Side-chain changes in a minibinder against a bacterial glutaredoxin

The starting design is an 83-residue minibinder modelled with three helices against a bacterial glutaredoxin, a small redox protein.

Target: MSAEVKVYSTTFCPYCVRAKSLLERKGVAFTEINLDQEAPEVKTELIQQTKHRTVPQIFINNEFIGGFDQLYALEKAGKLDELLA

Starting design: DDEEEDEEFVRIFRYKIKKIYRRAKDGRISQDEVREIFRQLKENPEGIRLFRLAIRALAEENDEEALEAARFFSRLFLEILAE

The predicted pose of the binder on its target:
């Protein structure tokens, strides 16, 4: 069973590109939700849930991990594979 | 100093700009949806910098559609910045 990964993004977002590239290099499947293509309520609800206003916003198995910095820190610490297992 | 990383992002942004332009022309994306993309971009300084580089690169392509897209989105983004 593989982890469910979601990435909330916008169309012109360099850190979103970096986050997706990291996941791709590790062979991780993920669902991208582009907030520019969603109803405004989706963004409002996301911010209310996570208390973060910026993208990317990354979830692994429905747990909010944070943005790119948090994802990269997990990878650097060798802990990302454990979360994805 | 990371000109190679910028070039990769510029390539990605050029692709996205052309794709959005085609979809807008074909009516597959609404005018409100296009404007929202640029309102979100307005909040992202690194995105703005790379977007401007991508627009410049599109204007230098020997491709009529790329030039049309560059002109259209340059004007649109100026309108969004002025709001």
């Amino acid at each position: 069973m593989s982890a469910e990964v979601k990435v909330y993004s916008t169309t012109f977002c360099p850190y979103c590109v970096r986050a997706k590239s990291l996941l791709e290099r590790k062979g991780v499947a993920f669902t991208e939700i582009n907030l520019d293509q969603e109803a405004p309520e989706v963004k409002t609800e996301l911010i209310q849930q996570t208390k973060h206003r910026t993208v990317p916003q990354i979830f692994i198995n429905n747990e909010f991990i944070g943005g790119f910095d948090q994802l990269y820190a997990l990878e650097k610490a060798g802990k990302l594979d454990e979360l994805l297992a | 100093d990371d000109e190679e990383e910028d070039e990769e992002f510029v390539r990605i942004f050029r692709y996205k700009i052309k794709k959005i332009y085609r979809r807008a022309k074909d009516g597959r994306i609404s005018q409100d949806e296009v404007r929202e993309i640029f309102r979100q971009l307005k909040e992202n300084p690194e995105g703005i910098r790379l977007f401007r580089l991508a627009i410049r690169a599109l204007a230098e392509e020997n491709d009529e559609e790329a030039l049309e897209a560059a002109r259209f989105f340059s004007r649109l983004f100026l309108e969004i910045l002025a709001e």

All three binder helices surround the target's loop residue F12 and nearby P14. The first also reaches the target's V17 and R18, and the second its D36 and K43. All structures and outcomes here are computed, and no statement about binding has been checked by experiment.

The first variant, L41D, alters a second-helix leucine that rests against the target's F12. It ranks far worse than the starting design. The complex cannot be modelled with confidence, probably because a charged carboxylate is costly to bury beside an aromatic ring.

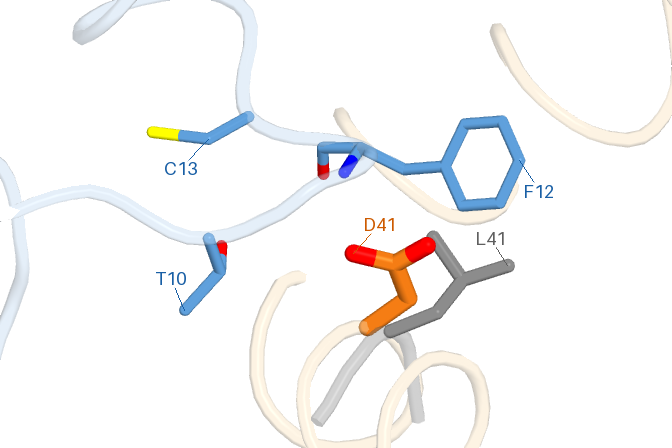
L41D overlaid on the earlier pose near target T10, F12 and C13, with the old side chain gray, the new one orange and target residues blue. These views use one predicted model apiece and draw its polar contacts as dashes; the text counts only contacts that most of the models share.

G47E adds a side chain in the third helix, where glycine only grazes the target's F12 and P14. Predicted affinity is far lower. No reliable pose emerges, suggesting that there is little room for glutamate here.

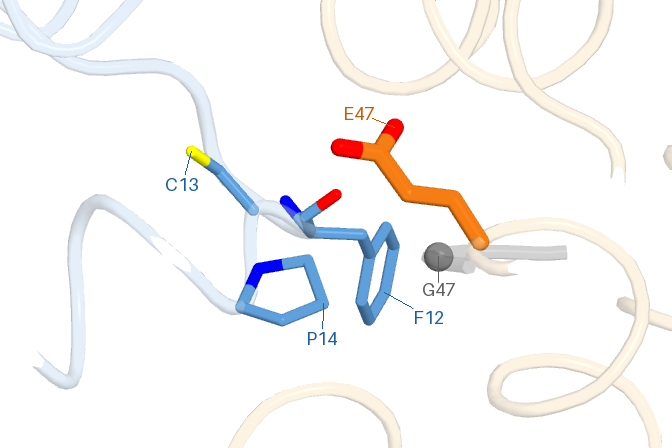
G47E overlaid on the earlier pose, with target F12, C13 and P14.

In the first helix, K16N replaces a lysine that lies against the target's T11 and F12 and hydrogen-bonds to the T11 backbone, though close to the like-charged target K20. The variant scores far below the start. Its placement is uncertain; the shorter asparagine may miss a backbone bond on which this design relies.

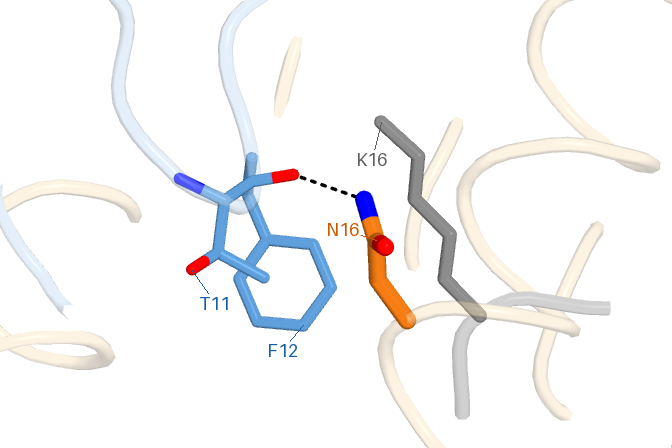
K16N beside target T11 and F12.

F13Y adds a hydroxyl to a first-helix ring that contacts the target's F12 and P14. The change is predicted to be very damaging. There is no dependable pose to inspect, but a polar group may be awkward in this largely nonpolar patch.

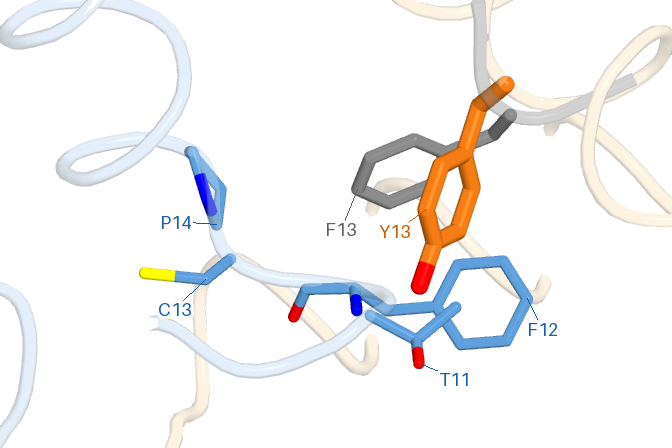
F13Y overlaid on the earlier pose, with target T11, F12, C13 and P14.

E33L and Q40M come together in the second helix. The glutamate brushes the target's D36 and Q37, while the glutamine lies on its T10 and D36 and hydrogen-bonds to its K43. The pair ranks far worse and leaves the binding mode unresolved. Methionine cannot make the same bond to the lysine, which may matter, although the changes cannot be separated.

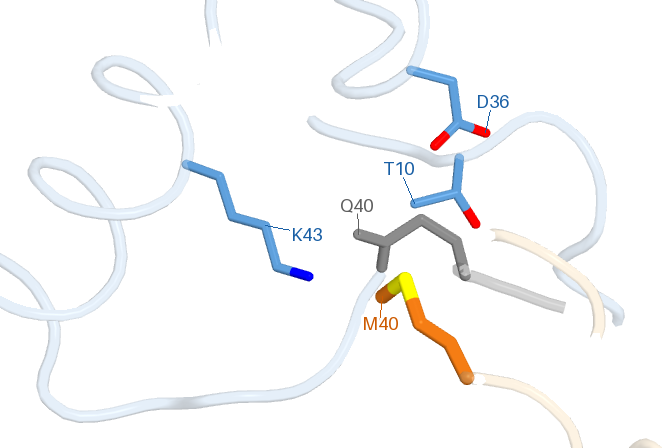
Q40M with target T10, D36 and K43.

L50I exchanges a third-helix leucine on the target's P14 for its isomer. This variant scores far above the start and becomes the best design so far. Isoleucine still meets P14, while the binder's F51 loses contact with the target's F12. These contacts do not explain the gain, though branching nearer the backbone may fit the proline better.

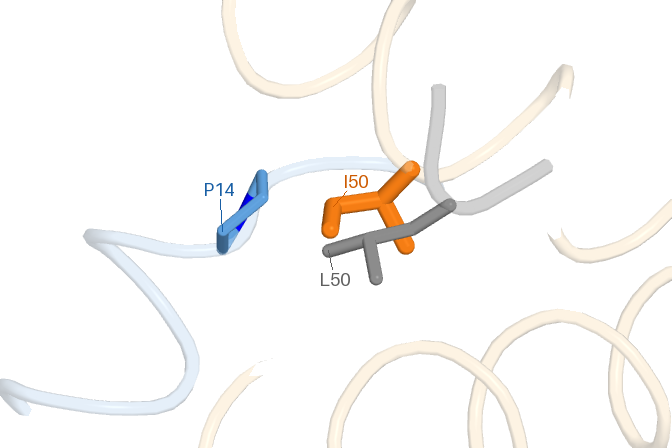
L50I against target P14.

On that background, F9I alters a first-helix ring spanning the target's P14, V17 and R18, and F38M a second-helix ring on its F12. Predicted affinity is higher, and both changes are carried forward. I9 keeps the same partners, M38 makes no lasting target contact, and the binder's F51 returns to the target's F12. Slimmer side chains may let the helices settle more closely, but neither change can be credited alone.

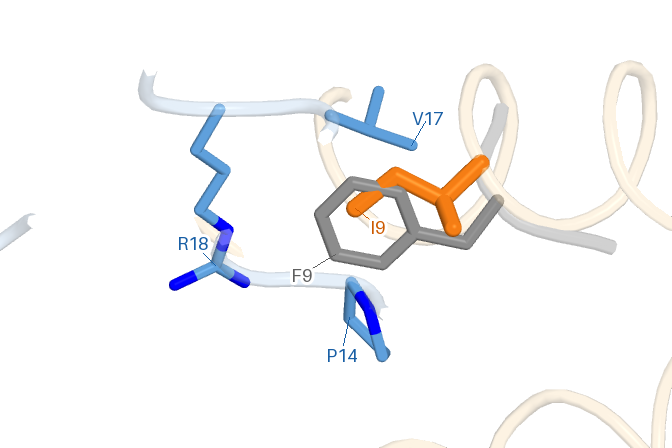
F9I with target P14, V17 and R18.

G47H puts a ring in place of the glycine that skims the target's F12 and P14. It ranks far worse than the best design so far, with no trustworthy pose. Since glutamate fares similarly, lack of space is a likelier cause than charge.

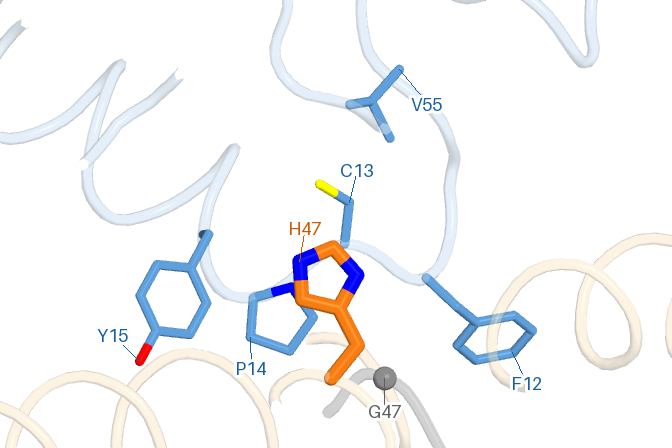
G47H among target F12, C13, P14, Y15 and V55.

The next variant combines E36Y and Q40N. The binder's E36 hardly reaches the target's D36, and its Q40 contacts the target's T10 and D36 and bonds to K43. The combination is predicted to be advantageous and becomes the best design so far. Y36 lies across the target's D36 and P40, and N40 hydrogen-bonds to both D36 and K43. Added packing, the removal of an acid near an acid, and the new polar bond could each contribute.

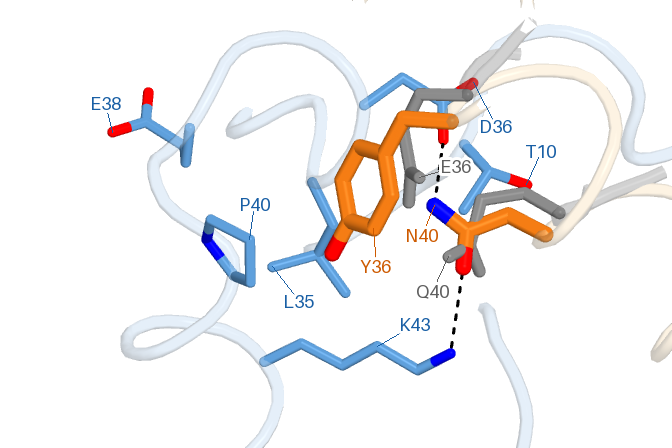
Q40N and E36Y with target T10, L35, D36, E38, P40 and K43.

I37V and E43L both alter the second helix, where the isoleucine contacts the target's F12 and D36 and the glutamate now forms a salt bridge with the target's K43. The variant scores far below the best design so far. Valine keeps the same partners, and leucine merely rests against the lysine. The lost charge pair is a plausible cause, though thinner packing from valine may share the responsibility.

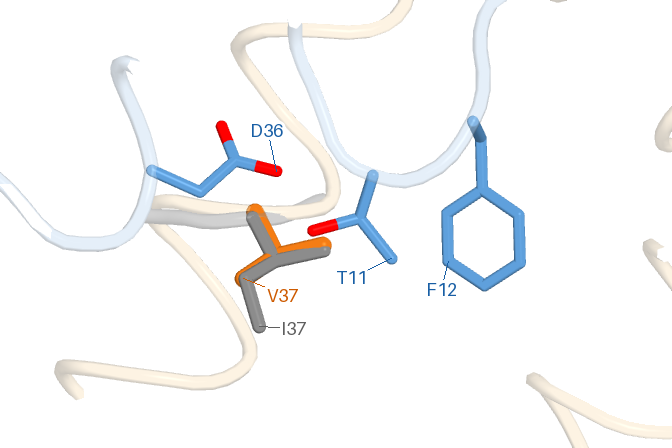
I37V with target T11, F12 and D36.

F13Y is tried again on the current design, whose phenylalanine touches the target's F12, C13 and P14. It ranks worse. Tyrosine stays against F12 and P14 and hydrogen-bonds to the backbone of the target's F12 and C13, but the binder's F51 loses its F12 contact. The new bonds apparently do not repay burying a hydroxyl and disturbing nearby packing.

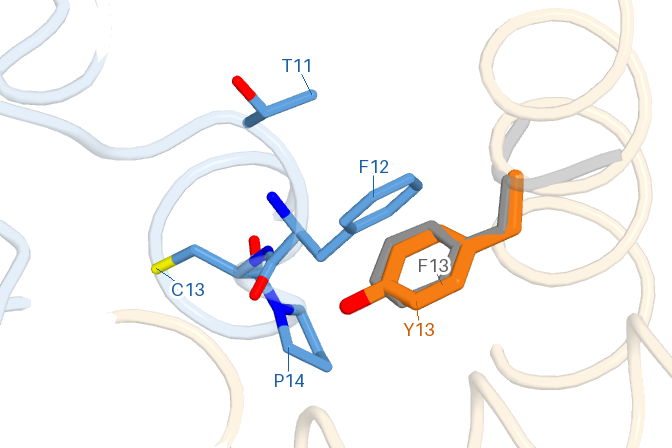
F13Y with target T11, F12, C13 and P14.

I20V shortens a first-helix residue that presses on the target's F12. Predicted affinity is essentially unchanged, and the best design so far keeps isoleucine. Valine only brushes the target's T11 and F12, while the binder's I12 gains contact with the target's V17. That gain may offset the loss, or position 20 may simply be peripheral.

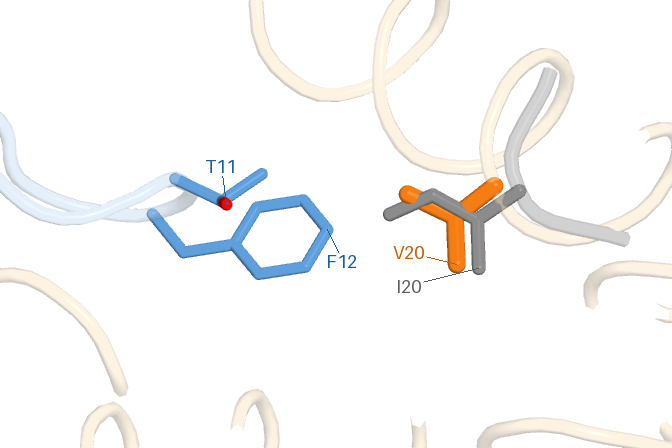
I20V beside target T11 and F12.

E43W and F51W place tryptophans at the glutamate paired with the target's K43 and the third-helix phenylalanine on the target's F12. Together they rank worse. W51 still meets F12, whereas W43 finds no stable partner. Losing the salt bridge may again be costly, although crowding by W51 cannot be excluded.

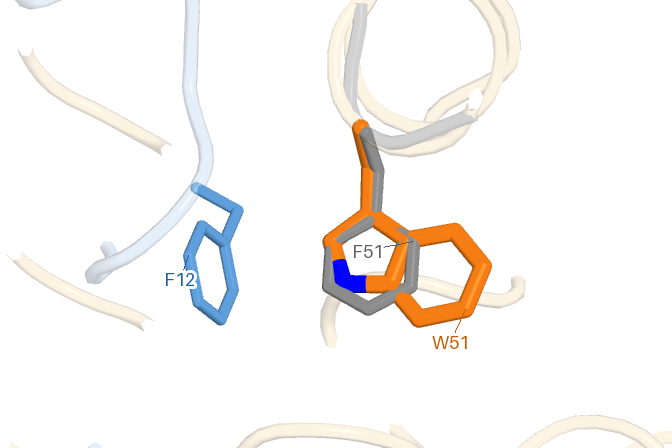
F51W against target F12.

K16N returns with R35L. The lysine still lies on the target's T11 and F12 and bonds to the T11 backbone, while the second-helix arginine has no persistent target contact. The pair is predicted to be tolerated, scoring about level, and is not carried forward. N16 keeps the packing without the bond or the like charge near the target's K20. L35 stays off the target, and the binder's I12 picks up the target's V17. The remodelled interface may depend less on the backbone bond than the start does, though R35L could also compensate.

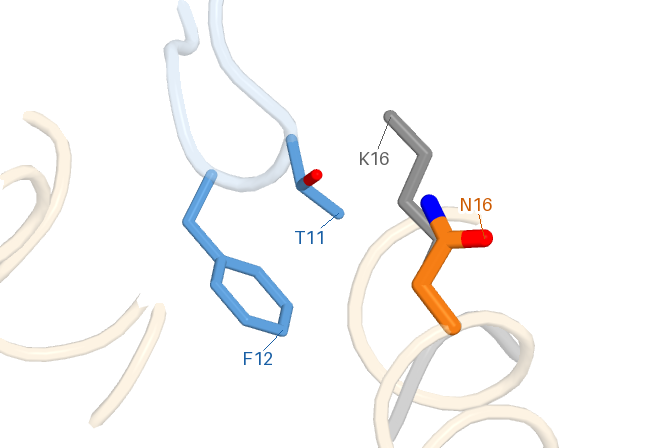
K16N with target T11 and F12.

F13N replaces the ring on the target's F12, C13 and P14, and M38F restores phenylalanine where methionine at most grazes the target's F12. Predicted affinity is far lower, and the binder cannot be placed reliably. Losing a central nonpolar ring is the likelier cause, consistent with the cost of tyrosine there, but M38F is not tested alone.

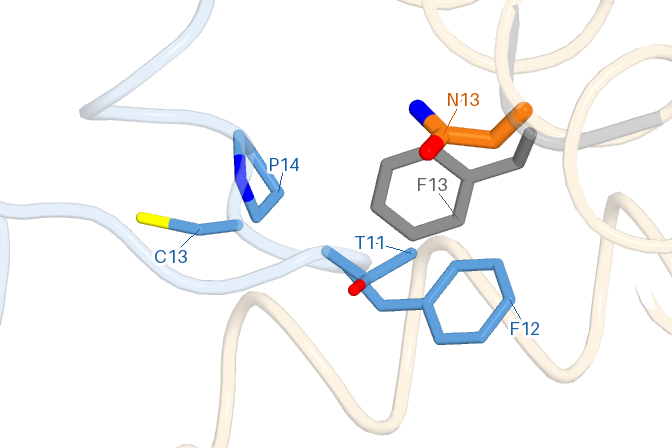
F13N overlaid on the earlier pose, with target T11, F12, C13 and P14.

Y36F removes the hydroxyl from the ring on the target's D36 and P40, and E43D shortens the acid paired with the target's K43. This variant scores below the best design so far. Both the packing and the salt bridge persist, so the contacts offer no clear explanation; the hydroxyl or glutamate's longer reach may matter.

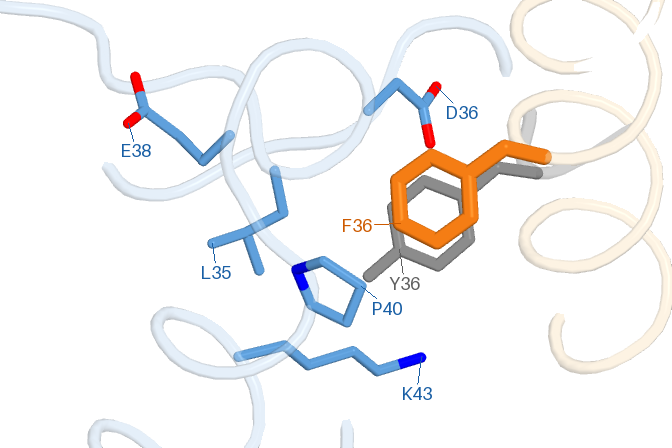
Y36F with target L35, D36, E38, P40 and K43.

The best design overall carries F9I, E36Y, F38M, Q40N and L50I. It ranks far better than the start, and its interface is predicted with confidence.

Final design: DDEEEDEEIVRIFRYKIKKIYRRAKDGRISQDEVRYIMRNLKENPEGIRIFRLAIRALAEENDEEALEAARFFSRLFLEILAE

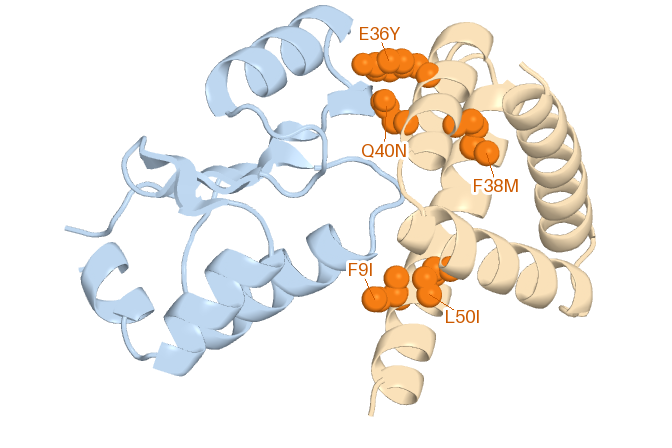
The final complex, with the target pale blue, the binder pale orange and side chains that differ from the start as orange spheres.

The predictions favor a close, nonpolar fit around the target's F12 and P14. The binder's F13 spans both, with I17, I37, L41 and F51 on F12, and I9 and I50 on P14. Isoleucine at 50 is the only gain traced to a single change. Position 13 does best as phenylalanine and 47 as glycine, whereas 20 accepts valine and the need for lysine at 16 appears to depend on the surrounding sequence.

At the rim, the favored binder has tyrosine at 36 over the target's D36 and P40, asparagine at 40 bonding to its D36 and K43, and glutamate at 43 pairing with that same lysine, although these preferences all come from paired changes. The binder's E5, never varied, pairs with the target's R18. The models argue against charge at binder position 41, polar groups at 13, bulk at 47, and giving up the polar partners of the target's K43.